An arginine on one strand of the target offers its backbone to the antibody, which meets it with a backbone hydrogen bond from the long CDR-H3 loop. The target is pyrimidine/purine nucleoside phosphorylase from Polynucleobacter necessarius, and the binder is an antibody Fv. All structures and outcomes here are computed predictions, and real binding may differ.

The target sequence is: MPNGVRKSVGVVLSSTLRFDISTKEIMEVVDGTAFVSIKGAPEQECNAGQSWEVEKGGYFIIRAEQPLHYVCRFE

The starting design is: VH: EVQLVESGGGLVQPGGSLRLSCAASGFTLDDVQMHWVRQAPGQGLEWVAYILTAFGITSYADSVKGRFTISADTSKNTAYLQMNSLRAEDTAVYYCAREDGWMTEDGQPEIKVYWGQGTLVTVSS VL: DIQMTQSPSSLSASVGDRVTITCRASQSIYSYVAWYQQKPGKAPKLLIYSHTKLYSGVPSRFSGSRSGTDFTLTISSLQPEDFATYYCQQKYLKTQLYTFGQGTKVEIK

Co-folded model of the target and the binder:
Amino acid sequence: MPNGVRKSVGVVLSSTLRFDISTKEIMEVVDGTAFVSIKGAPEQECNAGQSWEVEKGGYFIIRAEQPLHYVCRFE
Amino acid sequence: EVQLVESGGGLVQPGGSLRLSCAASGFTLDDVQMHWVRQAPGQGLEWVAYILTAFGITSYADSVKGRFTISADTSKNTAYLQMNSLRAEDTAVYYCAREDGWMTEDGQPEIKVYWGQGTLVTVSS
Amino acid sequence: DIQMTQSPSSLSASVGDRVTITCRASQSIYSYVAWYQQKPGKAPKLLIYSHTKLYSGVPSRFSGSRSGTDFTLTISSLQPEDFATYYCQQKYLKTQLYTFGQGTKVEIK
């Protein structure tokens, strides 16, 4: 079963990068703003309290203009 | 296995044009960050340009703005650097590089960087 | 606008010495710093990214640190294979620009 109850916190210091996902993840912004494109879709602005989800084997691109703090939940 | 192979370098006169290619294998150029970095003989590294292929977002060093254009053709899995109005100071080995991110199982961001072998451009009359 | 100053430009050291190389960012609080090693005739090799993170396959004698706008690469015990030129690289988020430091040539005595 996935590690859905397991949580991780992290910081994206600054980048526009593609991130490939090895385990289904739900990403929630804690502080900062993420401009997220999921698998080539149009960029979405995600502010504190907003989240996105990516399946195993998927990817997303984050553009962050400031350090971004997030919580990641695993399934 | 990820590989980047540059080609298209050579001797060109000042004011001339040249197009460099960076052929990618082991991955697709969909939604990736590609760079060109150059190094003049006996000198340090100079970043030249990048492209984020997902959005066609590009950025250029001041020294090449208006003269160089970075692009990608995902159907050919190849990135390009179009160099126009070449000057003697553009003489260098040109490297392409790819920068990727990876989210670990612990939710921590990591990066991976790949470099080509370089191709020499000589601008001389 | 944003400048990167790397020092020293060169240094000589013996095997086993601790070596420290510094890059100073001028005014940016949105810098992402990486460190590269380059040997003659070869493409650069990434050592440290995100200021302090060790790249895969890089020996643990390499470390990176940050203090304010000063970024430091440290080689805790210099080895013969560490003869090379080292570059810091900054990414400036708001302008999406990248800049390398001028380089530090490390020579083995």

Binder residues carry HC for the heavy chain or LC for the light chain, and residues without a prefix belong to the target. Numbering runs sequentially along each chain, following no antibody scheme. Each step mutates the incumbent, the best design so far.

We begin with HC I111M and LC L93V. HC Ile111 only grazes Leu17, while LC Leu93, in CDR-L3, rests against Ser15, Glu65 and Gln66. Is the predicted binder better, worse or equivalent? Worse, so the starting design stays. The variant has no reliable placement on the target, which leaves the cause open.

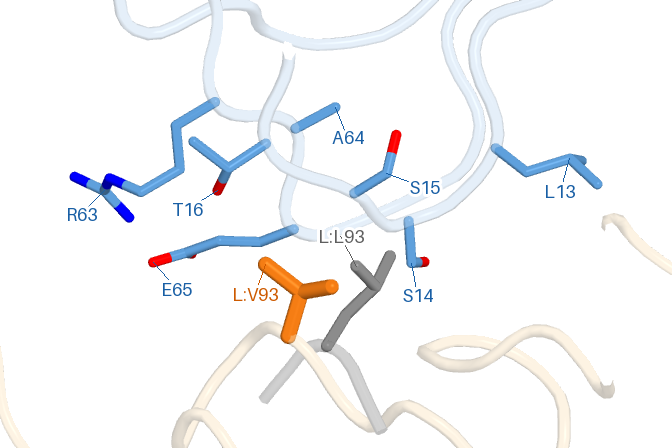
LC L93V is shown near Ser15 and Glu65, with the old side chain gray, the new one orange and target residues blue. Each close-up shows one of several predicted models, with close polar atoms joined by dashes; the description keeps to bonds found in a majority of the models.

HC Leu52, in CDR-H2, lies against Thr16, and the backbone of HC Glu105, in CDR-H3, hydrogen-bonds to Arg6. What do HC L52N and HC E105L do to the modelled strength of the complex? They weaken it, and both are dropped. With no trustworthy pose, neither can be singled out.

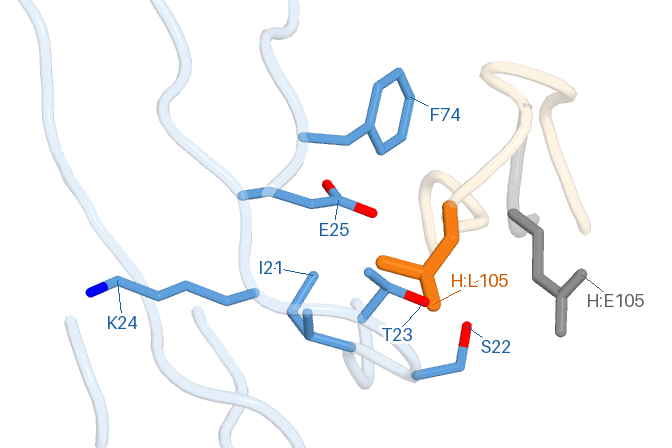
HC E105L is overlaid near Ser22, Lys24 and Phe74.

HC Gln108 hydrogen-bonds to Ser8 and the backbone of Val9, adding to the hold of HC Glu105 on Arg6, while LC Thr95 has no lasting contact. Would ordering HC E105P, HC Q108T and LC T95R give you a better binder? No, a worse one is predicted, and its pose is uncertain. Proline may constrain the loop, or threonine may be too short to replace glutamine.

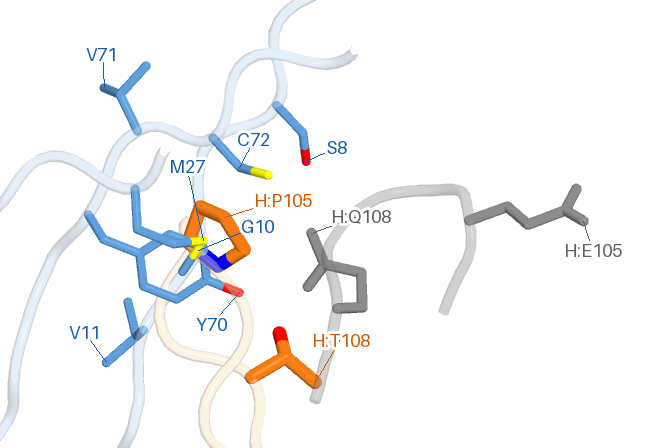
HC E105P and HC Q108T are overlaid near Ser8, Val11 and Tyr70.

LC Ser31 makes no regular contact, LC Lys91 hydrogen-bonds to Ser15, and LC Lys94 brushes Glu65. Are LC S31R, LC K91M and LC K94R likely to make the binder stickier? No, it is predicted to be less sticky. No clear pose emerges, but methionine cannot donate the lysine's hydrogen bond, which is one possible cost.

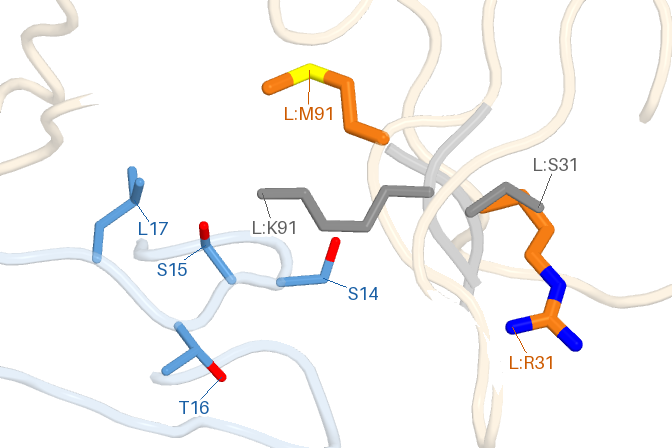
LC K91M and LC S31R are overlaid beside Ser14, Ser15 and Thr16.

HC Phe55, in CDR-H2, leans on Ser37 and Glu43. HC Thr104 has no steady partner, and HC Asp106 forms a salt bridge with Arg6 and a backbone hydrogen bond to Ser8. Do HC F55R, HC T104R and HC D106L make a better, worse or equivalent binder? Worse, by prediction, so the starting design remains the incumbent. The pose is unresolved, though removing an aromatic ring and a charge pair together could plausibly hurt.

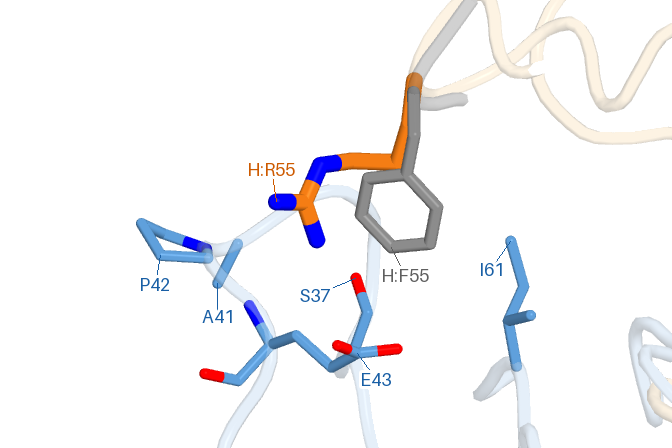
HC F55R is overlaid near Ser37, Glu43 and Ile61.

HC Pro109, in CDR-H3, sits against Phe19, and LC Tyr32, in CDR-L1, just reaches Ser14. What do HC P109E and LC Y32R do to the complex? They strengthen it in the model, and both are carried forward.

The binder shifts position. HC Glu109 contacts Leu17 and hydrogen-bonds to the Ser14 side chain and the backbone of Leu13 and Ser14, while LC Arg32 touches Leu13 and bonds to its backbone. HC Phe55 gains Ile61 and Arg63, and HC Trp102 meets Arg18, although CDR-H3 gives up bonds to Ser8, Val9 and Tyr70. Exposed loop backbone needs polar partners, which probably explains the gain, but the credit belongs to the pair.

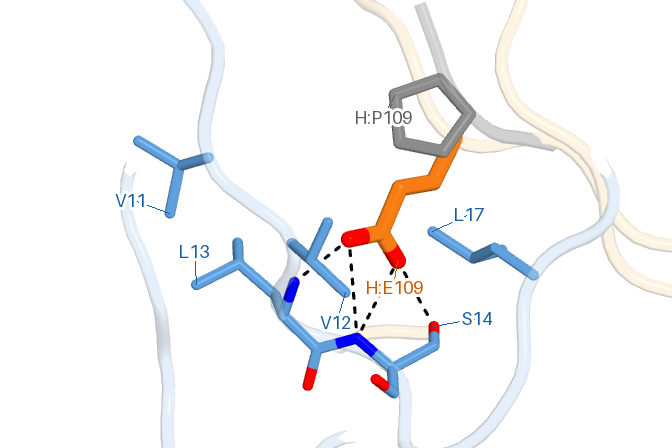
HC P109E is overlaid beside Leu13, Ser14 and Leu17.

In this incumbent, LC Leu93 rests on Ser14 and Ser15. Would ordering LC L93N alone give you a better binder? Yes, a far better one is predicted, and it becomes the incumbent.

LC Asn93 keeps that packing and bonds through its own backbone to Ser14. Its side chain hydrogen-bonds to Thr16 and the backbone of Ser15 and Ala64. Asparagine is close to leucine in size, but its amide both donates and accepts hydrogen bonds, so it can link neighboring target loops. That seems to outweigh the bonds lost from HC Glu109 to Ser14 and from LC Arg32 to Leu13.

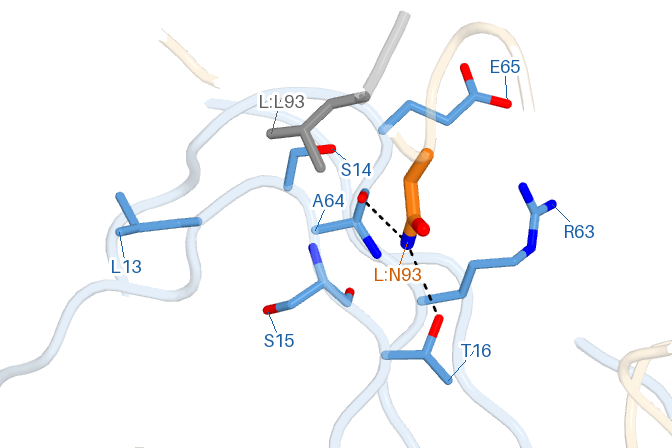
LC L93N is shown among Ser14, Ser15, Thr16 and Ala64.

HC Tyr50 has no consistent contact, HC Leu52 now touches Thr16 and Arg63, and LC Lys94 lies along Glu65. Are HC Y50F, HC L52G and LC K94R likely to make the binder stickier? No, it is expected to be much less sticky. There is no dependable pose, but glycine removes the side chain that did the packing and may loosen CDR-H2.

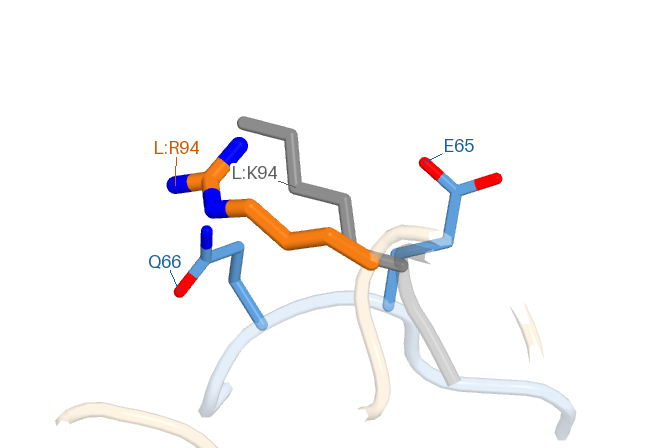
LC K94R is overlaid next to Glu65 and Gln66.

HC Phe55 now spreads over Phe35, Val36, Ser37, Glu43, Ile61 and Arg63, while HC Ile57 touches Arg63 and HC Trp102 touches Arg18. How would you rate HC F55M, HC I57M and HC W102Y: better, worse or equivalent? About equivalent in prediction, so the incumbent stays.

HC Met57 and HC Tyr102 keep their partners, but HC Met55 retains only Glu43. New contacts elsewhere, including HC Ala54 against Gly40, may make up the difference.

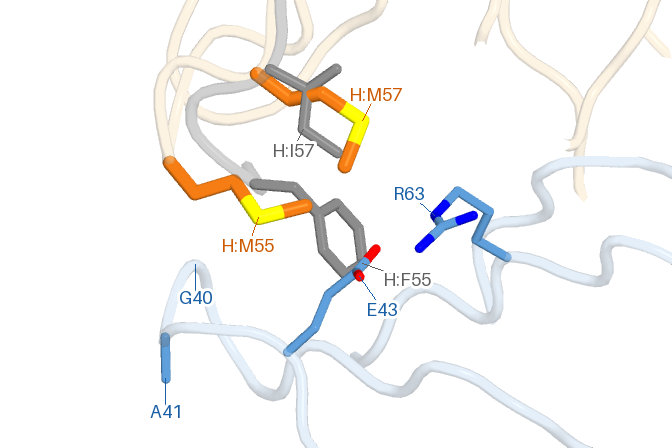
HC F55M and HC I57M are overlaid near Gly40, Glu43 and Arg63.

Neither HC Thr53 nor LC Ile29 holds a steady contact, whereas LC Asn93 links Ser14, Ser15 and Thr16 to Ala64. What do HC T53P, LC I29K and LC N93L do to the computed strength of the complex? Nothing notable, and none is kept.

LC Leu93 touches Ser15 and Glu65 without the asparagine's bonds, and HC Pro53 stays unengaged. However, LC Lys29 reaches Gln66, and HC Glu109 regains its bonds to Ser14. These gains may mask the cost of restoring leucine, since a neutral bundle need not consist of neutral mutations.

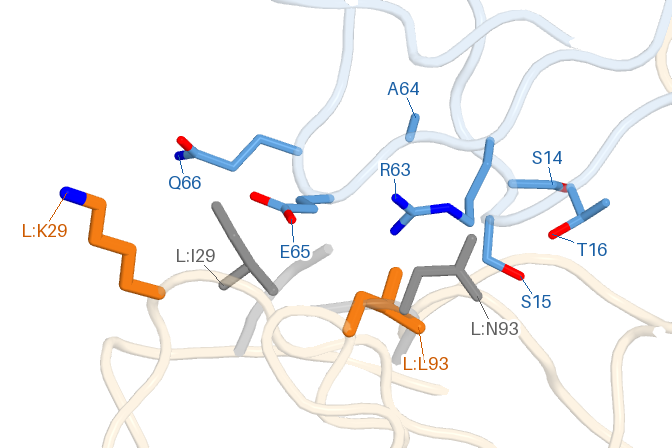
LC N93L and LC I29K are shown with Ser15, Glu65 and Gln66.

Consider again HC Phe55 on its broad patch and LC Lys94 against Glu65. Would ordering HC F55L with LC K94H improve on the incumbent? No, the prediction is a worse binder. LC His94 still touches Glu65, and HC Leu55 keeps just Ser37 and Glu43. Lost coverage may matter, but methionine also lost coverage in a neutral step, so the weaker positive charge beside Glu65 could contribute.

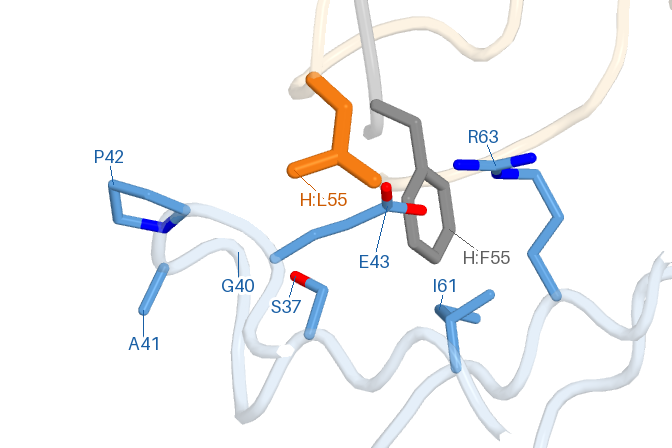
HC F55L is shown with Ser37, Glu43, Ile61 and Arg63.

In the incumbent, HC Glu109 rests on Leu17, LC Arg32 skims Ser14 and Ser15, and LC Asn93 bonds across the target's loops. Are HC E109P, LC R32S and LC N93L likely to add stickiness? No, the modelled binder is far less sticky.

The pose moves, with HC Pro109 back on Phe19 and CDR-H3 recovering bonds to Arg6 and Ser8. LC Ser32 bonds to the Leu13 backbone, and LC Leu93 packs widely across both loops. Broad packing apparently cannot replace the polar side chains that were removed.

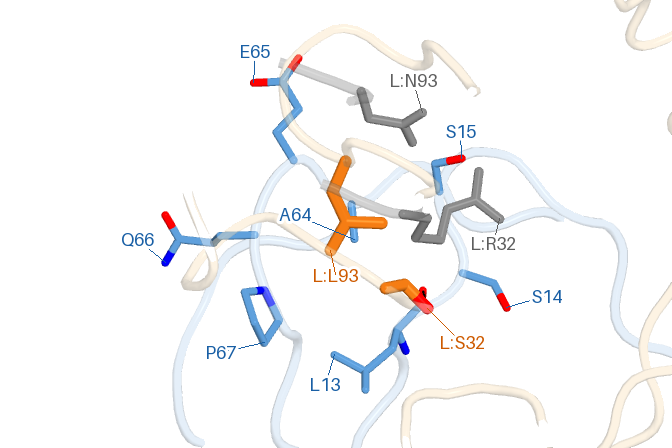
LC N93L and LC R32S are shown with Leu13, Ser15, Glu65 and Pro67.

Now take HC L52N, HC E109L and LC N93F. They replace, in turn, the leucine on Thr16 and Arg63, the glutamate on Leu17, and the asparagine bonded around Ser15 and Ala64. Is the result better, worse or equivalent? It is predicted to be far worse, with no credible pose. Placing hydrophobic side chains beside exposed backbone may leave its polar groups unsatisfied.

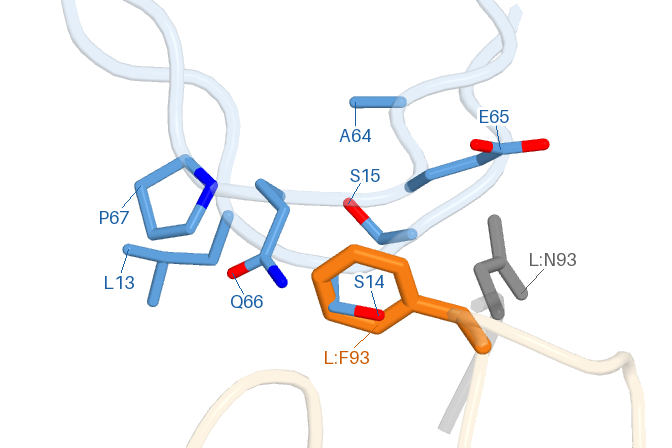
LC N93F is overlaid near Ser14, Ser15 and Ala64.

LC Lys53, in CDR-L2, has no stable contact, LC Arg32 is in light touch with Ser14 and Ser15, and LC Asn93 bonds to both serines. What do LC R32I, LC K53N and LC N93L do to the complex? They weaken it greatly in the model.

LC Ile32 meets Leu13, LC Asn53 finds no partner, and LC Leu93 lies on Gln66 and Pro67. HC Gln33 also loses its bond to the Thr16 backbone. Losing LC Asn93 is a likely cause, and this time renewed bonds from HC Glu109 to Ser14 do not rescue the design.

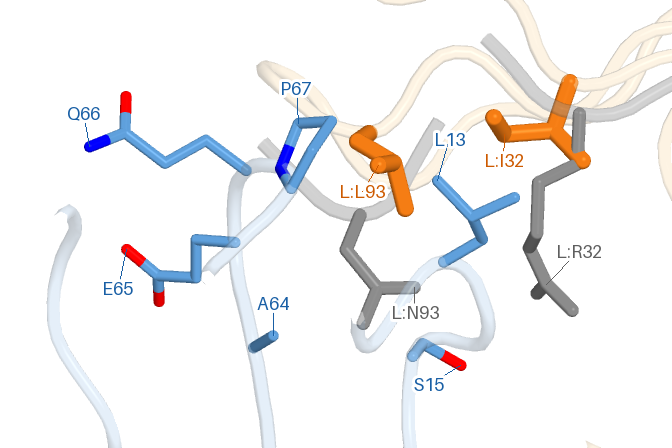
LC N93L and LC R32I are overlaid near Leu13, Gln66 and Pro67.

HC Glu105 now only brushes Ser22, while HC Glu109 touches Leu17 and LC Arg32 grazes the serines. Would ordering HC E105P, HC E109P and LC R32Y give you a better binder? No, a far worse one is expected, and no settled pose is found. This undoes an earlier favorable pair and adds another proline to CDR-H3, either of which could be costly.

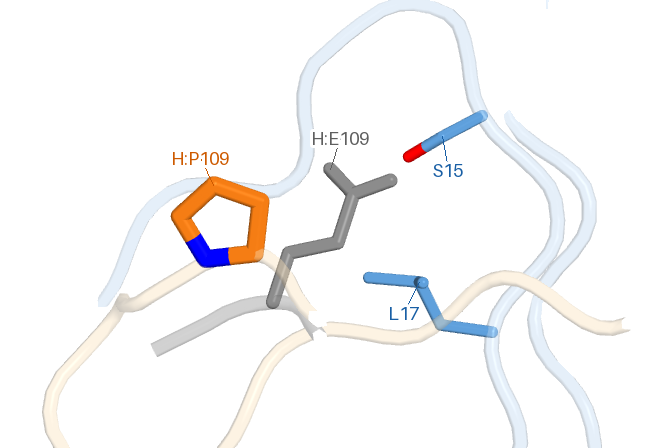
HC E109P is overlaid beside Ser15 and Leu17.

LC Arg32 makes only glancing contact with Ser14 and Ser15. Is LC R32Y by itself likely to make the binder stickier? No, the prediction is less sticky. LC Tyr32 settles against Ser14, but LC Asn93 loses its bonds to Ser15, Thr16 and Ala64. The rigid ring may crowd the loop, so a residue with little direct contact can still matter through its neighbors.

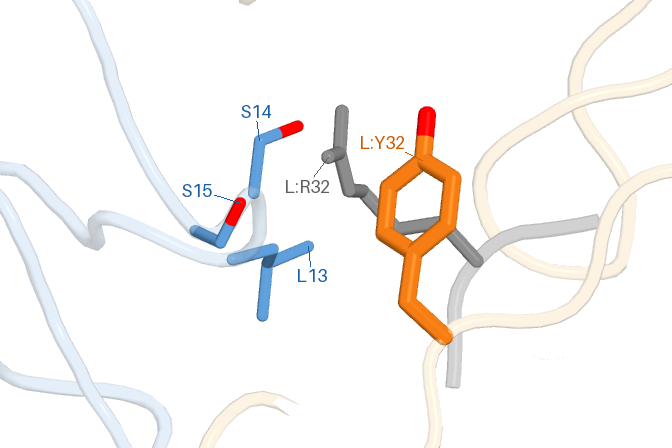
LC R32Y is shown beside Leu13, Ser14 and Ser15.

LC Tyr92, in CDR-L3, sits at the fringe of Ser14, Glu65 and Gln66. Is LC Y92R better, worse or equivalent? It is computed to be far worse, so the incumbent stands. LC Arg92 makes no lasting contact despite the nearby Glu65, and the bonds from LC Asn93 to Ala64 and HC Gln33 to Thr16 disappear. The tyrosine probably helps hold CDR-L3 in shape.

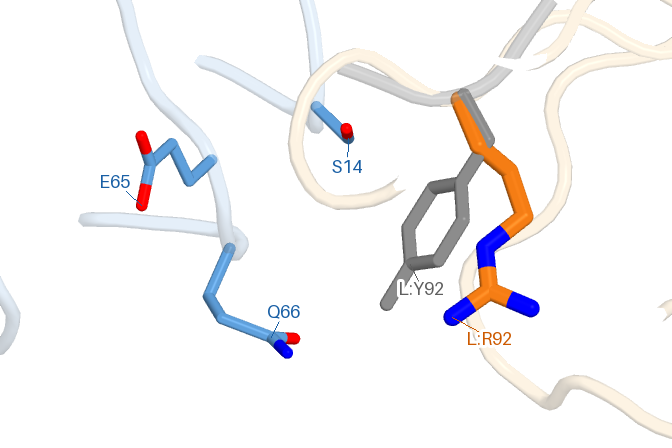
LC Y92R is shown near Ser14, Glu65 and Gln66.

HC Asp31, in CDR-H1, hydrogen-bonds to Tyr59 and lies against it and Ile61. HC Leu52 touches Thr16 and Arg63, and LC Arg32 skims the serines. What do HC D31E, HC L52N and LC R32T do to the predicted strength of the complex? They strengthen it, and all three are kept.

HC Glu31 retains the old contacts and adds a salt bridge with Arg18 and a bond to the Gly40 backbone, presumably through its longer reach. HC Asn52 hydrogen-bonds to Thr16, and LC Thr32 fits against Leu13. No single mutation can claim the gain, especially as HC L52N also appeared in two losing combinations.

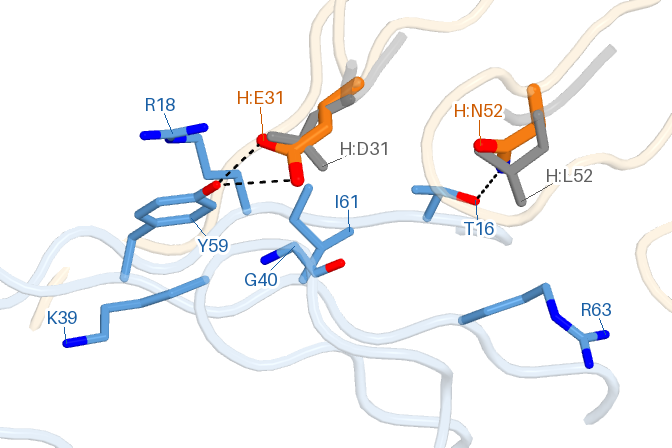
HC D31E and HC L52N are shown with Thr16, Arg18, Gly40 and Tyr59.

This last incumbent is the best design overall, carrying HC D31E, HC L52N, HC P109E, LC Y32T and LC L93N. It is predicted to bind far better than the start, with moderate confidence in the modelled interface.

Its sequence is: VH: EVQLVESGGGLVQPGGSLRLSCAASGFTLDEVQMHWVRQAPGQGLEWVAYINTAFGITSYADSVKGRFTISADTSKNTAYLQMNSLRAEDTAVYYCAREDGWMTEDGQEEIKVYWGQGTLVTVSS VL: DIQMTQSPSSLSASVGDRVTITCRASQSIYSTVAWYQQKPGKAPKLLIYSHTKLYSGVPSRFSGSRSGTDFTLTISSLQPEDFATYYCQQKYNKTQLYTFGQGTKVEIK

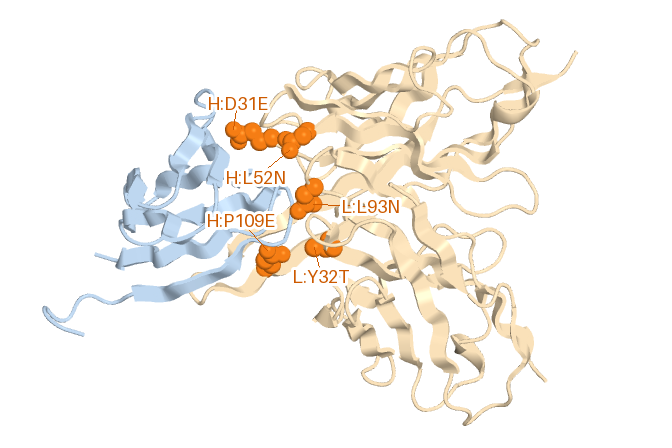
The whole final complex shows the target in pale blue and the binder in pale orange, with side chains that differ from the start as orange spheres.

The predictions favor polar partners for the target stretch from Leu13 to Thr16. The clearest case is LC Asn93, whose benefit appears in isolation, although in the final model it bonds to the Leu13 backbone in place of its earlier partners. HC Glu109 serves Leu13 and Ser14, HC Asn52 serves Thr16, and a long acidic side chain at HC Glu31 reaches Arg18 and Tyr59, each supported only in combination.

Around these, the favored design keeps HC Gly101 and HC Met103 paired with the Arg18 backbone, with the methionine against Val12, Phe19 and Tyr70 and an aromatic HC Trp102 on Arg18. HC Phe55 covers the patch around Ser37, Ile61 and Arg63, though methionine is tolerated there in one combination. The predictions favor keeping LC Tyr92 over arginine and avoiding tyrosine in place of LC Thr32. They also generally disfavor combinations that put proline into CDR-H3 or trade LC Asn93 and HC Glu109 for hydrophobic side chains.